Mutational analysis of a minibinder against a DUF1874 domain-containing protein

Target, a DUF1874 domain-containing protein: MKKINDDKINKMPIALFNGTVATTNGIYQISNITIEEAKALIQEHSYISAIGHEATAQAMSDLLGVGVEMNRIQFFQEVGQKAIVLKLNVRPPEGVILTREEIEKVGYSFKLMERLQ

Starting minibinder: GRIIVESELNGEEQEQEVESGEWFTVTDSNGNTVRVKITLLDEDDDDDPTFIFKFDNENDGGQLVILDFYPVR

Predicted complex (target, then binder):
């Protein structure tokens, strides 16, 4: 039985997603979080983008105050690894980038995805 | 309880209504599949539900992204 190492978990980067990415068999917990909770997590951990949608990567950057690039990769969460999922309520066409004002107008939500097993 | 699931398997979007706690299959037009189970915890807290995902990509069906999911009221 594999035990979760707290020091290793605290050093794991947080994945950034534009959807719940399901590439590794396992058990995941998904819940809503606020933008303030998402910001707190980014301040406590490094992060790695797996956001495959340009507008969402830019929106994540604006909302969290960090640099997030689009990165179309398969991401494999380790046990205990967290991911922040950003959903824009309106998905812009490819090549369209929203201003901060437009992001607030269309609305957004954040989810926390954690691999439990 | 029932859950509406919007997903994308290998770039193909679909929408399904599934039962909480029961396995369902996402299938693309090429016959690739991924099995998923979504369990809604604490149905009494409609404002901030927690979901448990379990999935099985044993047959390497590709990349599945759950774009949105929410309980049916």

All structures and effects on binding came from computational predictions, and none was measured.

Mutant 1. L64P replaced a binder loop leucine that lay against target Ala22 and shared a backbone hydrogen bond with it. Placed in the starting sequence, the mutation shifted predicted binding favorably. Pro64 rested on target Thr23 and Gln74, while binder Val65 took over the bond to Ala22 and binder Ile66 lost its bond to target Thr20. Proline has no backbone NH to donate and may have encouraged a better strand alignment. This mutant became the parent sequence.

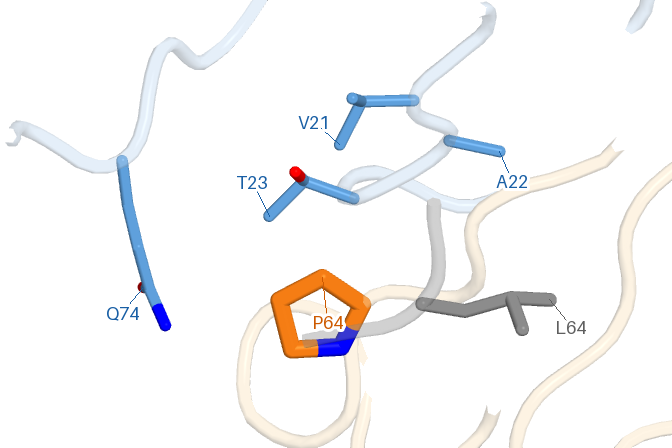
L64P near target Val21, Ala22, Thr23 and Gln74, with the old side chain in gray, the new one in orange and target residues in blue. Each close-up shows one of several predicted models, with close polar atoms joined by dashes; the text follows the consensus of the predictions, so the two can differ.

Mutant 2. D60S/D68Y removed two aspartates: Asp60, in a loop, hydrogen-bonded to the backbone of target Asn25, and Asp68, in strand 6, formed salt bridges with target Lys87 and Lys111. Next to the parent sequence, the mutant was predicted to bind far worse. Ser60 made no stable contact, and Tyr68 lay against target Gly19 and Lys87. Binder Phe55 also lost its backbone bond to target Gly26. The missing polar interactions probably mattered, though neither mutation was tested alone.

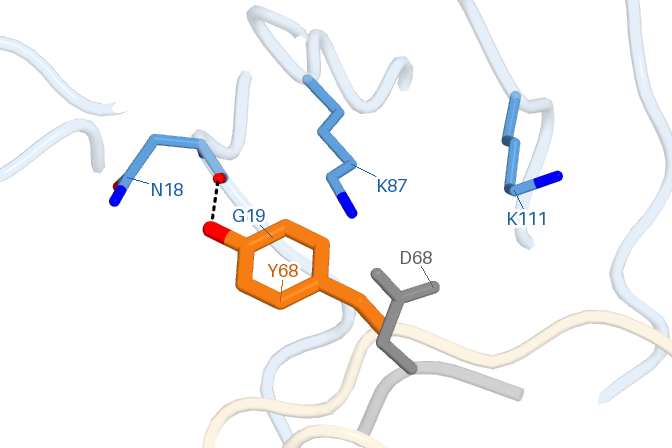
D68Y near target Asn18, Gly19, Lys87 and Lys111.

Mutant 3. P49Q changed a loop proline that only grazed target Ile30, Ser31 and Asn32. In the model, the mutant behaved as a binder about equivalent to the parent sequence, and it was not kept. Gln49 brushed the same residues, apparently finding no partner for its amide.

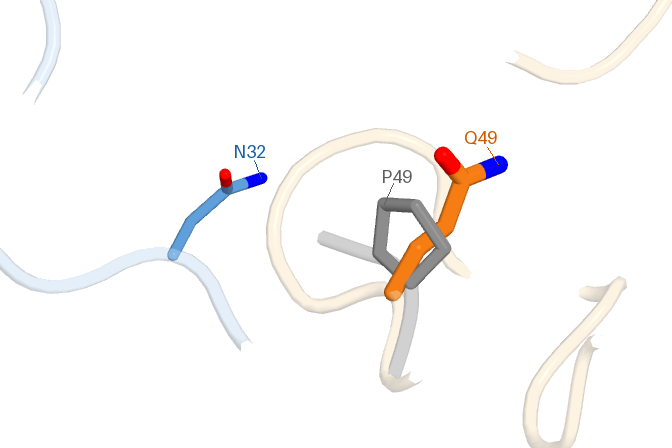
P49Q beside target Asn32.

Mutant 4. I52T/D60K altered Ile52, which leaned on target Gln29 from strand 5, and Asp60, the partner of target Asn25. Predicted affinity stood below that of the parent sequence. Thr52 still reached Gln29, but Lys60 had no lasting contact. As in mutant 2, losing the aspartate's hydrogen bond was a plausible cause, although a cost from threonine could not be excluded.

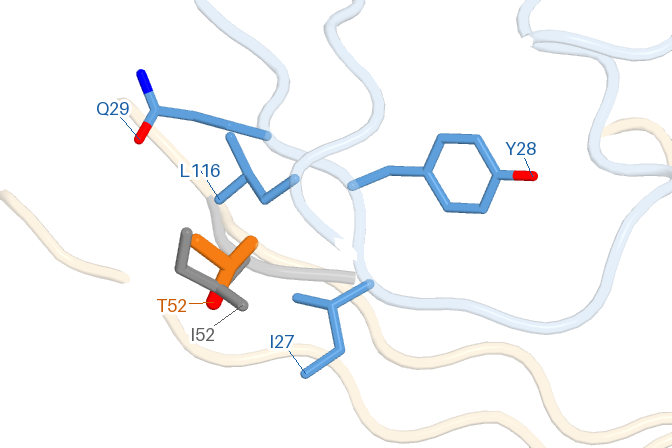
I52T near target Ile27, Tyr28, Gln29 and Leu116.

Mutant 5. F53L/K54E changed neighbors in strand 5. Phe53 contacted target Ala22, Tyr28 and Ile30, and Lys54 lay on target Ile27. For the modelled complex, this was an affinity-enhancing change. Leu53 retained the Ile30 contact and a backbone bond to Tyr28, while Glu54 stayed on Ile27. The smaller leucine may have fitted this hydrophobic patch more comfortably, but the two effects were not separated. Both mutations joined the parent sequence.

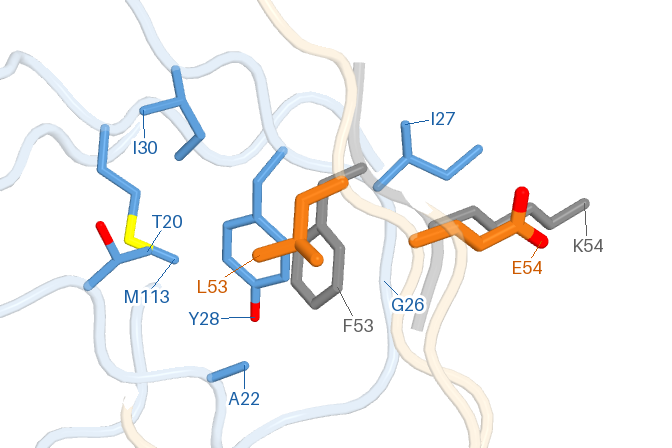
F53L/K54E among target Thr20, Ala22, Ile27, Tyr28, Ile30 and Met113.

Mutant 6. L67V shortened a strand 6 residue whose backbone was hydrogen-bonded to that of target Thr20. In the parent sequence, it shifted computed binding unfavorably. Val67 kept the bond and added packing against Thr20, and binder Ile66 reached target Val21. These added contacts did not explain the decline.

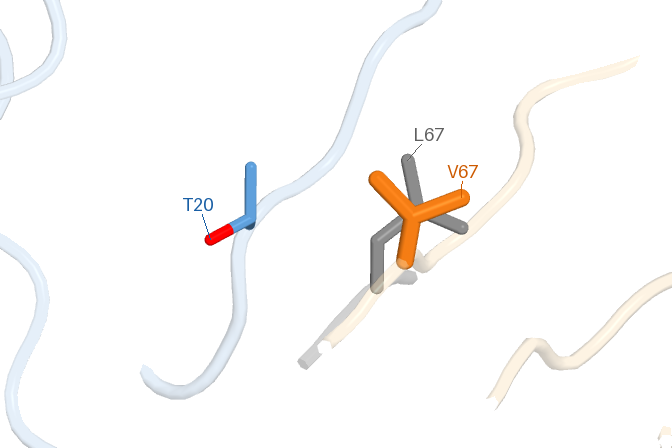
L67V beside target Thr20.

Mutant 7. F51E put a charge in place of a strand 5 phenylalanine that paired with target Ile30 through its backbone. Compared with the parent sequence, the mutant was expected to bind worse. Glu51 preserved the pairing, and binder Leu53 gained contact with target Tyr28. With no contact lost, the cause was uncertain, but the hydrophobic ring may have supported the binder's own fold.

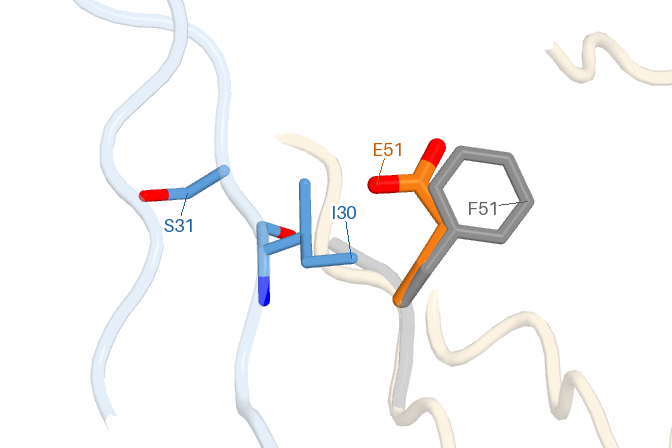
F51E near target Ile30 and Ser31.

Mutant 8. E54R reversed the charge of the residue lying on target Ile27. The mutant behaved computationally much like the parent sequence and was set aside. Arg54 also lay on Ile27, and binder Leu53 touched target Tyr28. Either side chain could offer its aliphatic stem to an isoleucine, which may be why charge mattered little.

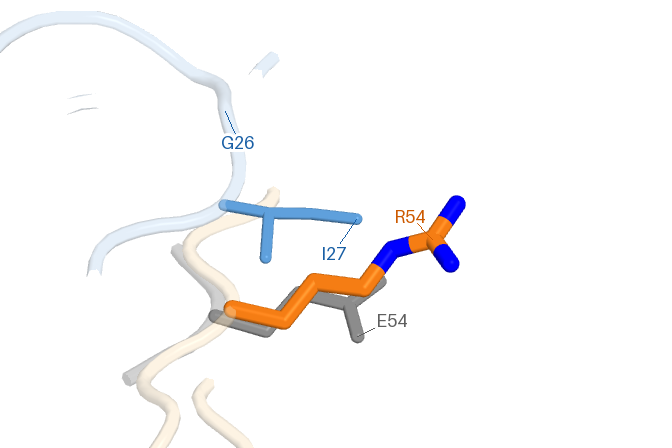
E54R near target Gly26 and Ile27.

Mutant 9. P49L replaced the loop proline at the fringe of target Ile30, Ser31 and Asn32. Modelled affinity fell below that of the parent sequence. Leu49 formed a backbone hydrogen bond with Ile30, and binder Leu53 met target Tyr28. Neither contact accounted for the loss, and removal of proline alone seemed an unlikely cause, since glutamine had been tolerated.

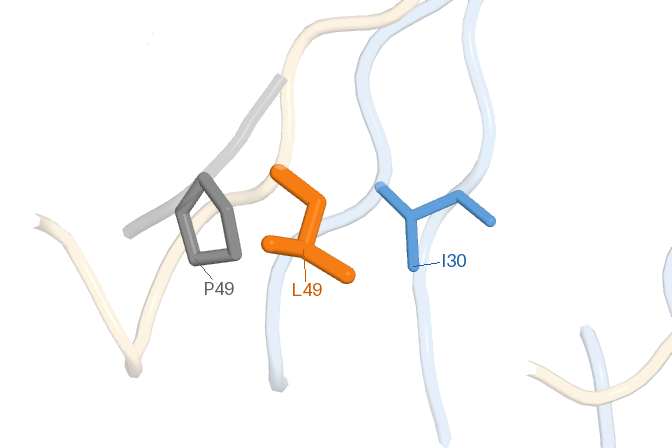
P49L beside target Ile30, with the old binder superimposed on the new pose.

Mutant 10. I52Q made the strand 5 residue against target Gln29 polar. In the predicted complex, the change was roughly affinity-neutral, and it was not carried forward. Gln52 contacted target Ile27 instead, while binder Thr50 and Leu53 picked up target Ser31 and Tyr28, respectively. These contacts may have offset the one given up.

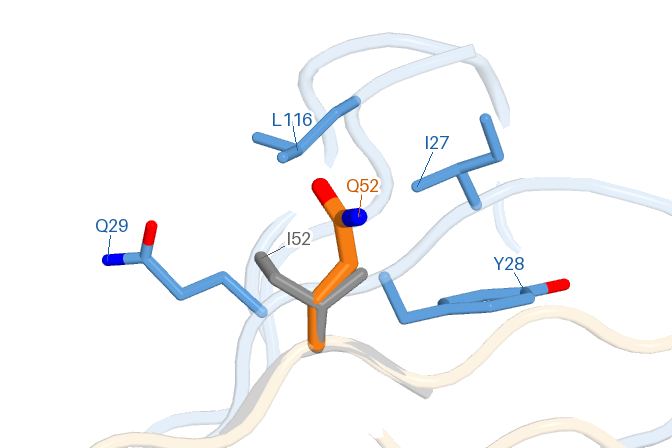
I52Q near target Ile27, Tyr28, Gln29 and Leu116.

Mutant 11. E54L exchanged the glutamate on target Ile27 for a hydrophobic residue. Introduced into the parent sequence, it left predicted binding about where it was, so Glu54 stayed. Leu54 held the same contact, and binder Leu53 again reached target Tyr28. Together with mutant 8, this suggested a permissive position with little to gain from added hydrophobicity.

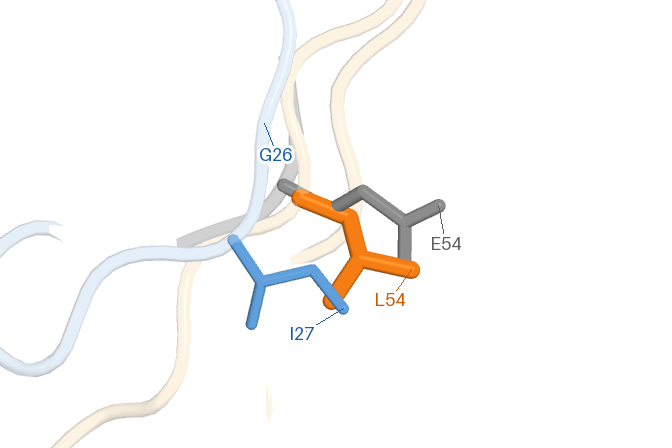
E54L near target Gly26 and Ile27.

Mutant 12. E54I/L67S changed both the residue on target Ile27 and the leucine paired with the backbone of target Thr20. Next to the parent sequence, the mutant bound far worse in the model. Ile54 remained on Ile27, but Ser67 lost the Thr20 bond. Backbone bonds from binder Gly61 and Val65 to target Thr23 and Ala22 also disappeared, though binder Glu6 gained a salt bridge to target Lys87. Given the tolerance at position 54, loosening of strand 6 by the small, polar serine was the likelier, unproven, explanation.

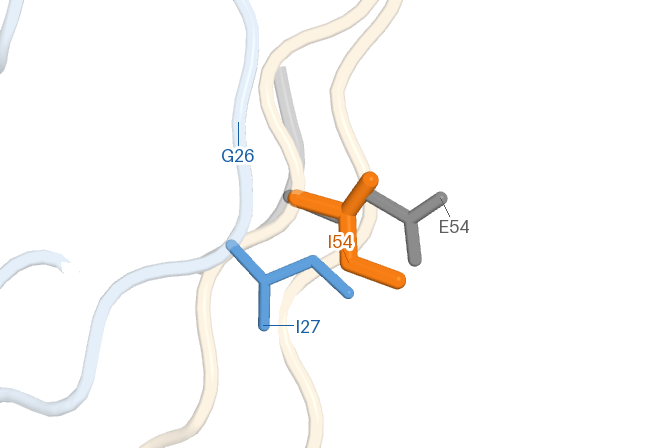
E54I near target Gly26 and Ile27.

Mutant 13. D56E lengthened an acidic strand 5 residue that made only glancing contact with target Asn25. The mutant behaved as an improved binder in the prediction. Glu56 was likewise only at the edge of Asn25, so the contacts offered no reason for the gain. The mutation was added to the parent sequence.

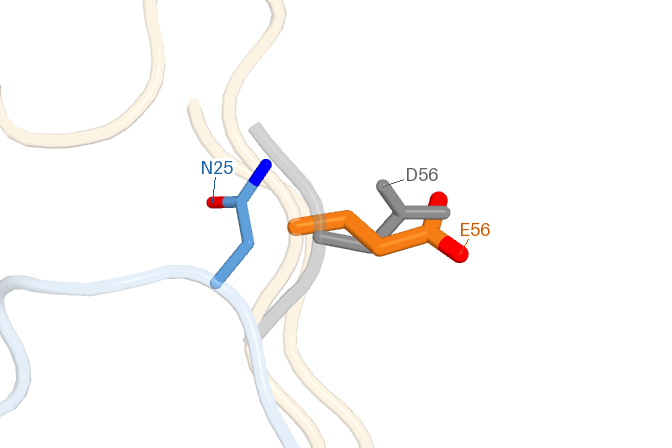
D56E beside target Asn25.

Mutant 14. F51E/L67P altered two residues with backbone bonds to target Ile30 and Thr20, respectively. Computed affinity stood far below that of the parent sequence. Glu51 kept its bond, Pro67 did not, and binder Asp60 no longer packed against target Asn25. F51E had already been unfavorable alone, and proline, which is poorly suited to strand pairing, probably added to the cost.

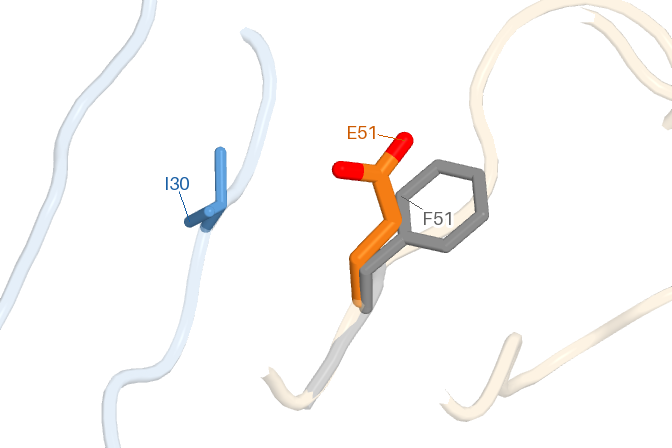
F51E beside target Ile30.

Mutant 15. L53I moved the branch point of a side chain that sat against target Tyr28 and Ile30. For the modelled complex, this was an affinity-reducing change. Ile53 kept the backbone bond to Tyr28 but packed only against Ile30. Branching nearer the backbone seemed to suit the patch less well, despite the similar volume.

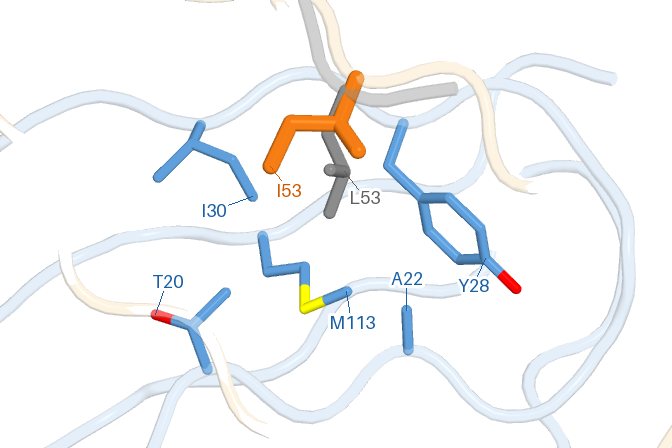
L53I among target Thr20, Ala22, Tyr28, Ile30 and Met113.

Mutant 16. F51Y/L53Y substituted tyrosines for Phe51, backbone-paired with target Ile30, and Leu53, seated on target Tyr28 and Ile30. Placed in the parent sequence, the pair caused a large unfavorable shift in predicted binding. Both positions kept their backbone bonds, and Tyr53 spread across target Ala22, Tyr28, Ile30 and Met113. Its ring may have crowded the patch or buried an unpaired hydroxyl, although Tyr51 could also have contributed.

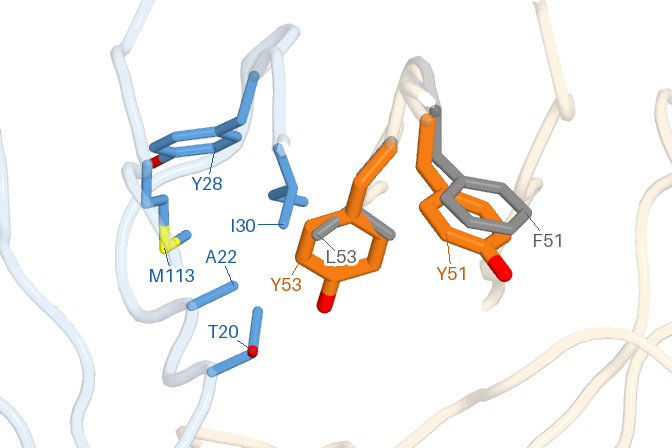
F51Y/L53Y among target Thr20, Ala22, Tyr28, Ile30 and Met113.

Mutant 17. P64I/L67A replaced the proline resting on target Thr23 and Gln74 and the leucine bonded to target Thr20. Relative to the parent sequence, the mutant was predicted to bind far worse. Ile64 took the backbone bond to target Ala22 from binder Val65, recalling the starting arrangement. Ala67 lost the Thr20 bond, and binder Asp60 let go of target Asn25. This was consistent with Pro64 setting the strand alignment and Leu67 steadying it, but their shares were unresolved.

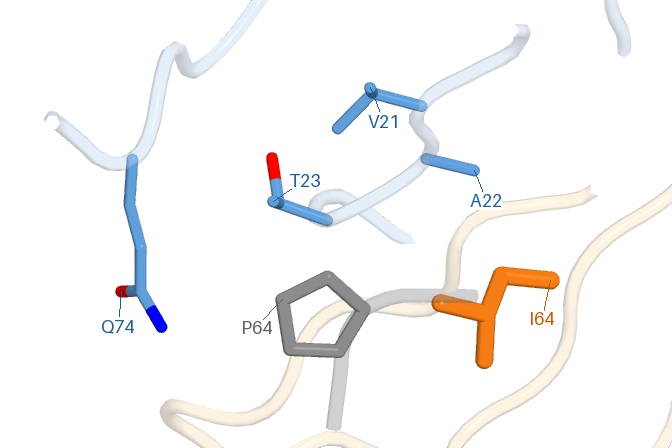
P64I near target Val21, Ala22, Thr23 and Gln74.

The best design in the series was mutant 13, which carried F53L/K54E/D56E/L64P. It was predicted to bind far better than the starting minibinder, and its interface was modelled with confidence.

Final sequence: GRIIVESELNGEEQEQEVESGEWFTVTDSNGNTVRVKITLLDEDDDDDPTFILEFENENDGGQPVILDFYPVR

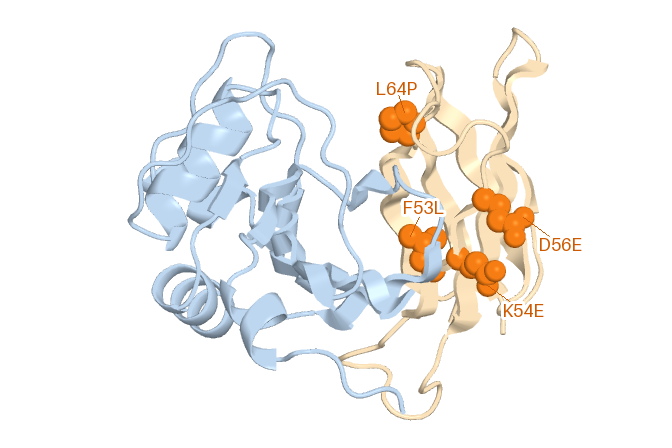
The final complex, with the target in pale blue, the binder in pale orange and side chains that differ from the start as orange spheres.

Overall, the predictions favored a binder that paired two of its strands with the target's backbone. In strand 5, binder Phe51, Leu53 and Phe55 bonded to target Ile30, Tyr28 and Gly26, and in strand 6, binder Val65 and Leu67 bonded to target Ala22 and Thr20. The preferred binder side chains were leucine at 53, against target Tyr28 and Ile30, and proline at 64, against target Thr23 and Gln74. Large hydrophobic residues were favored at 51 and 67, even though Phe51 and Leu67 engaged the target through their backbones.

Aspartates at binder positions 60 and 68 appeared worth keeping for target Asn25 and Lys87, on evidence from double mutants only, and glutamate was preferred to aspartate at 56 for no evident reason. Position 54 accepted either charge or leucine, and 49 and 52 accepted glutamine. The predictions disfavored glutamate at 51, leucine at 49, isoleucine at 53 and valine at 67. The largest predicted losses came from double mutants that removed both aspartates, put tyrosines at 51 and 53, or placed serine, alanine or proline at 67.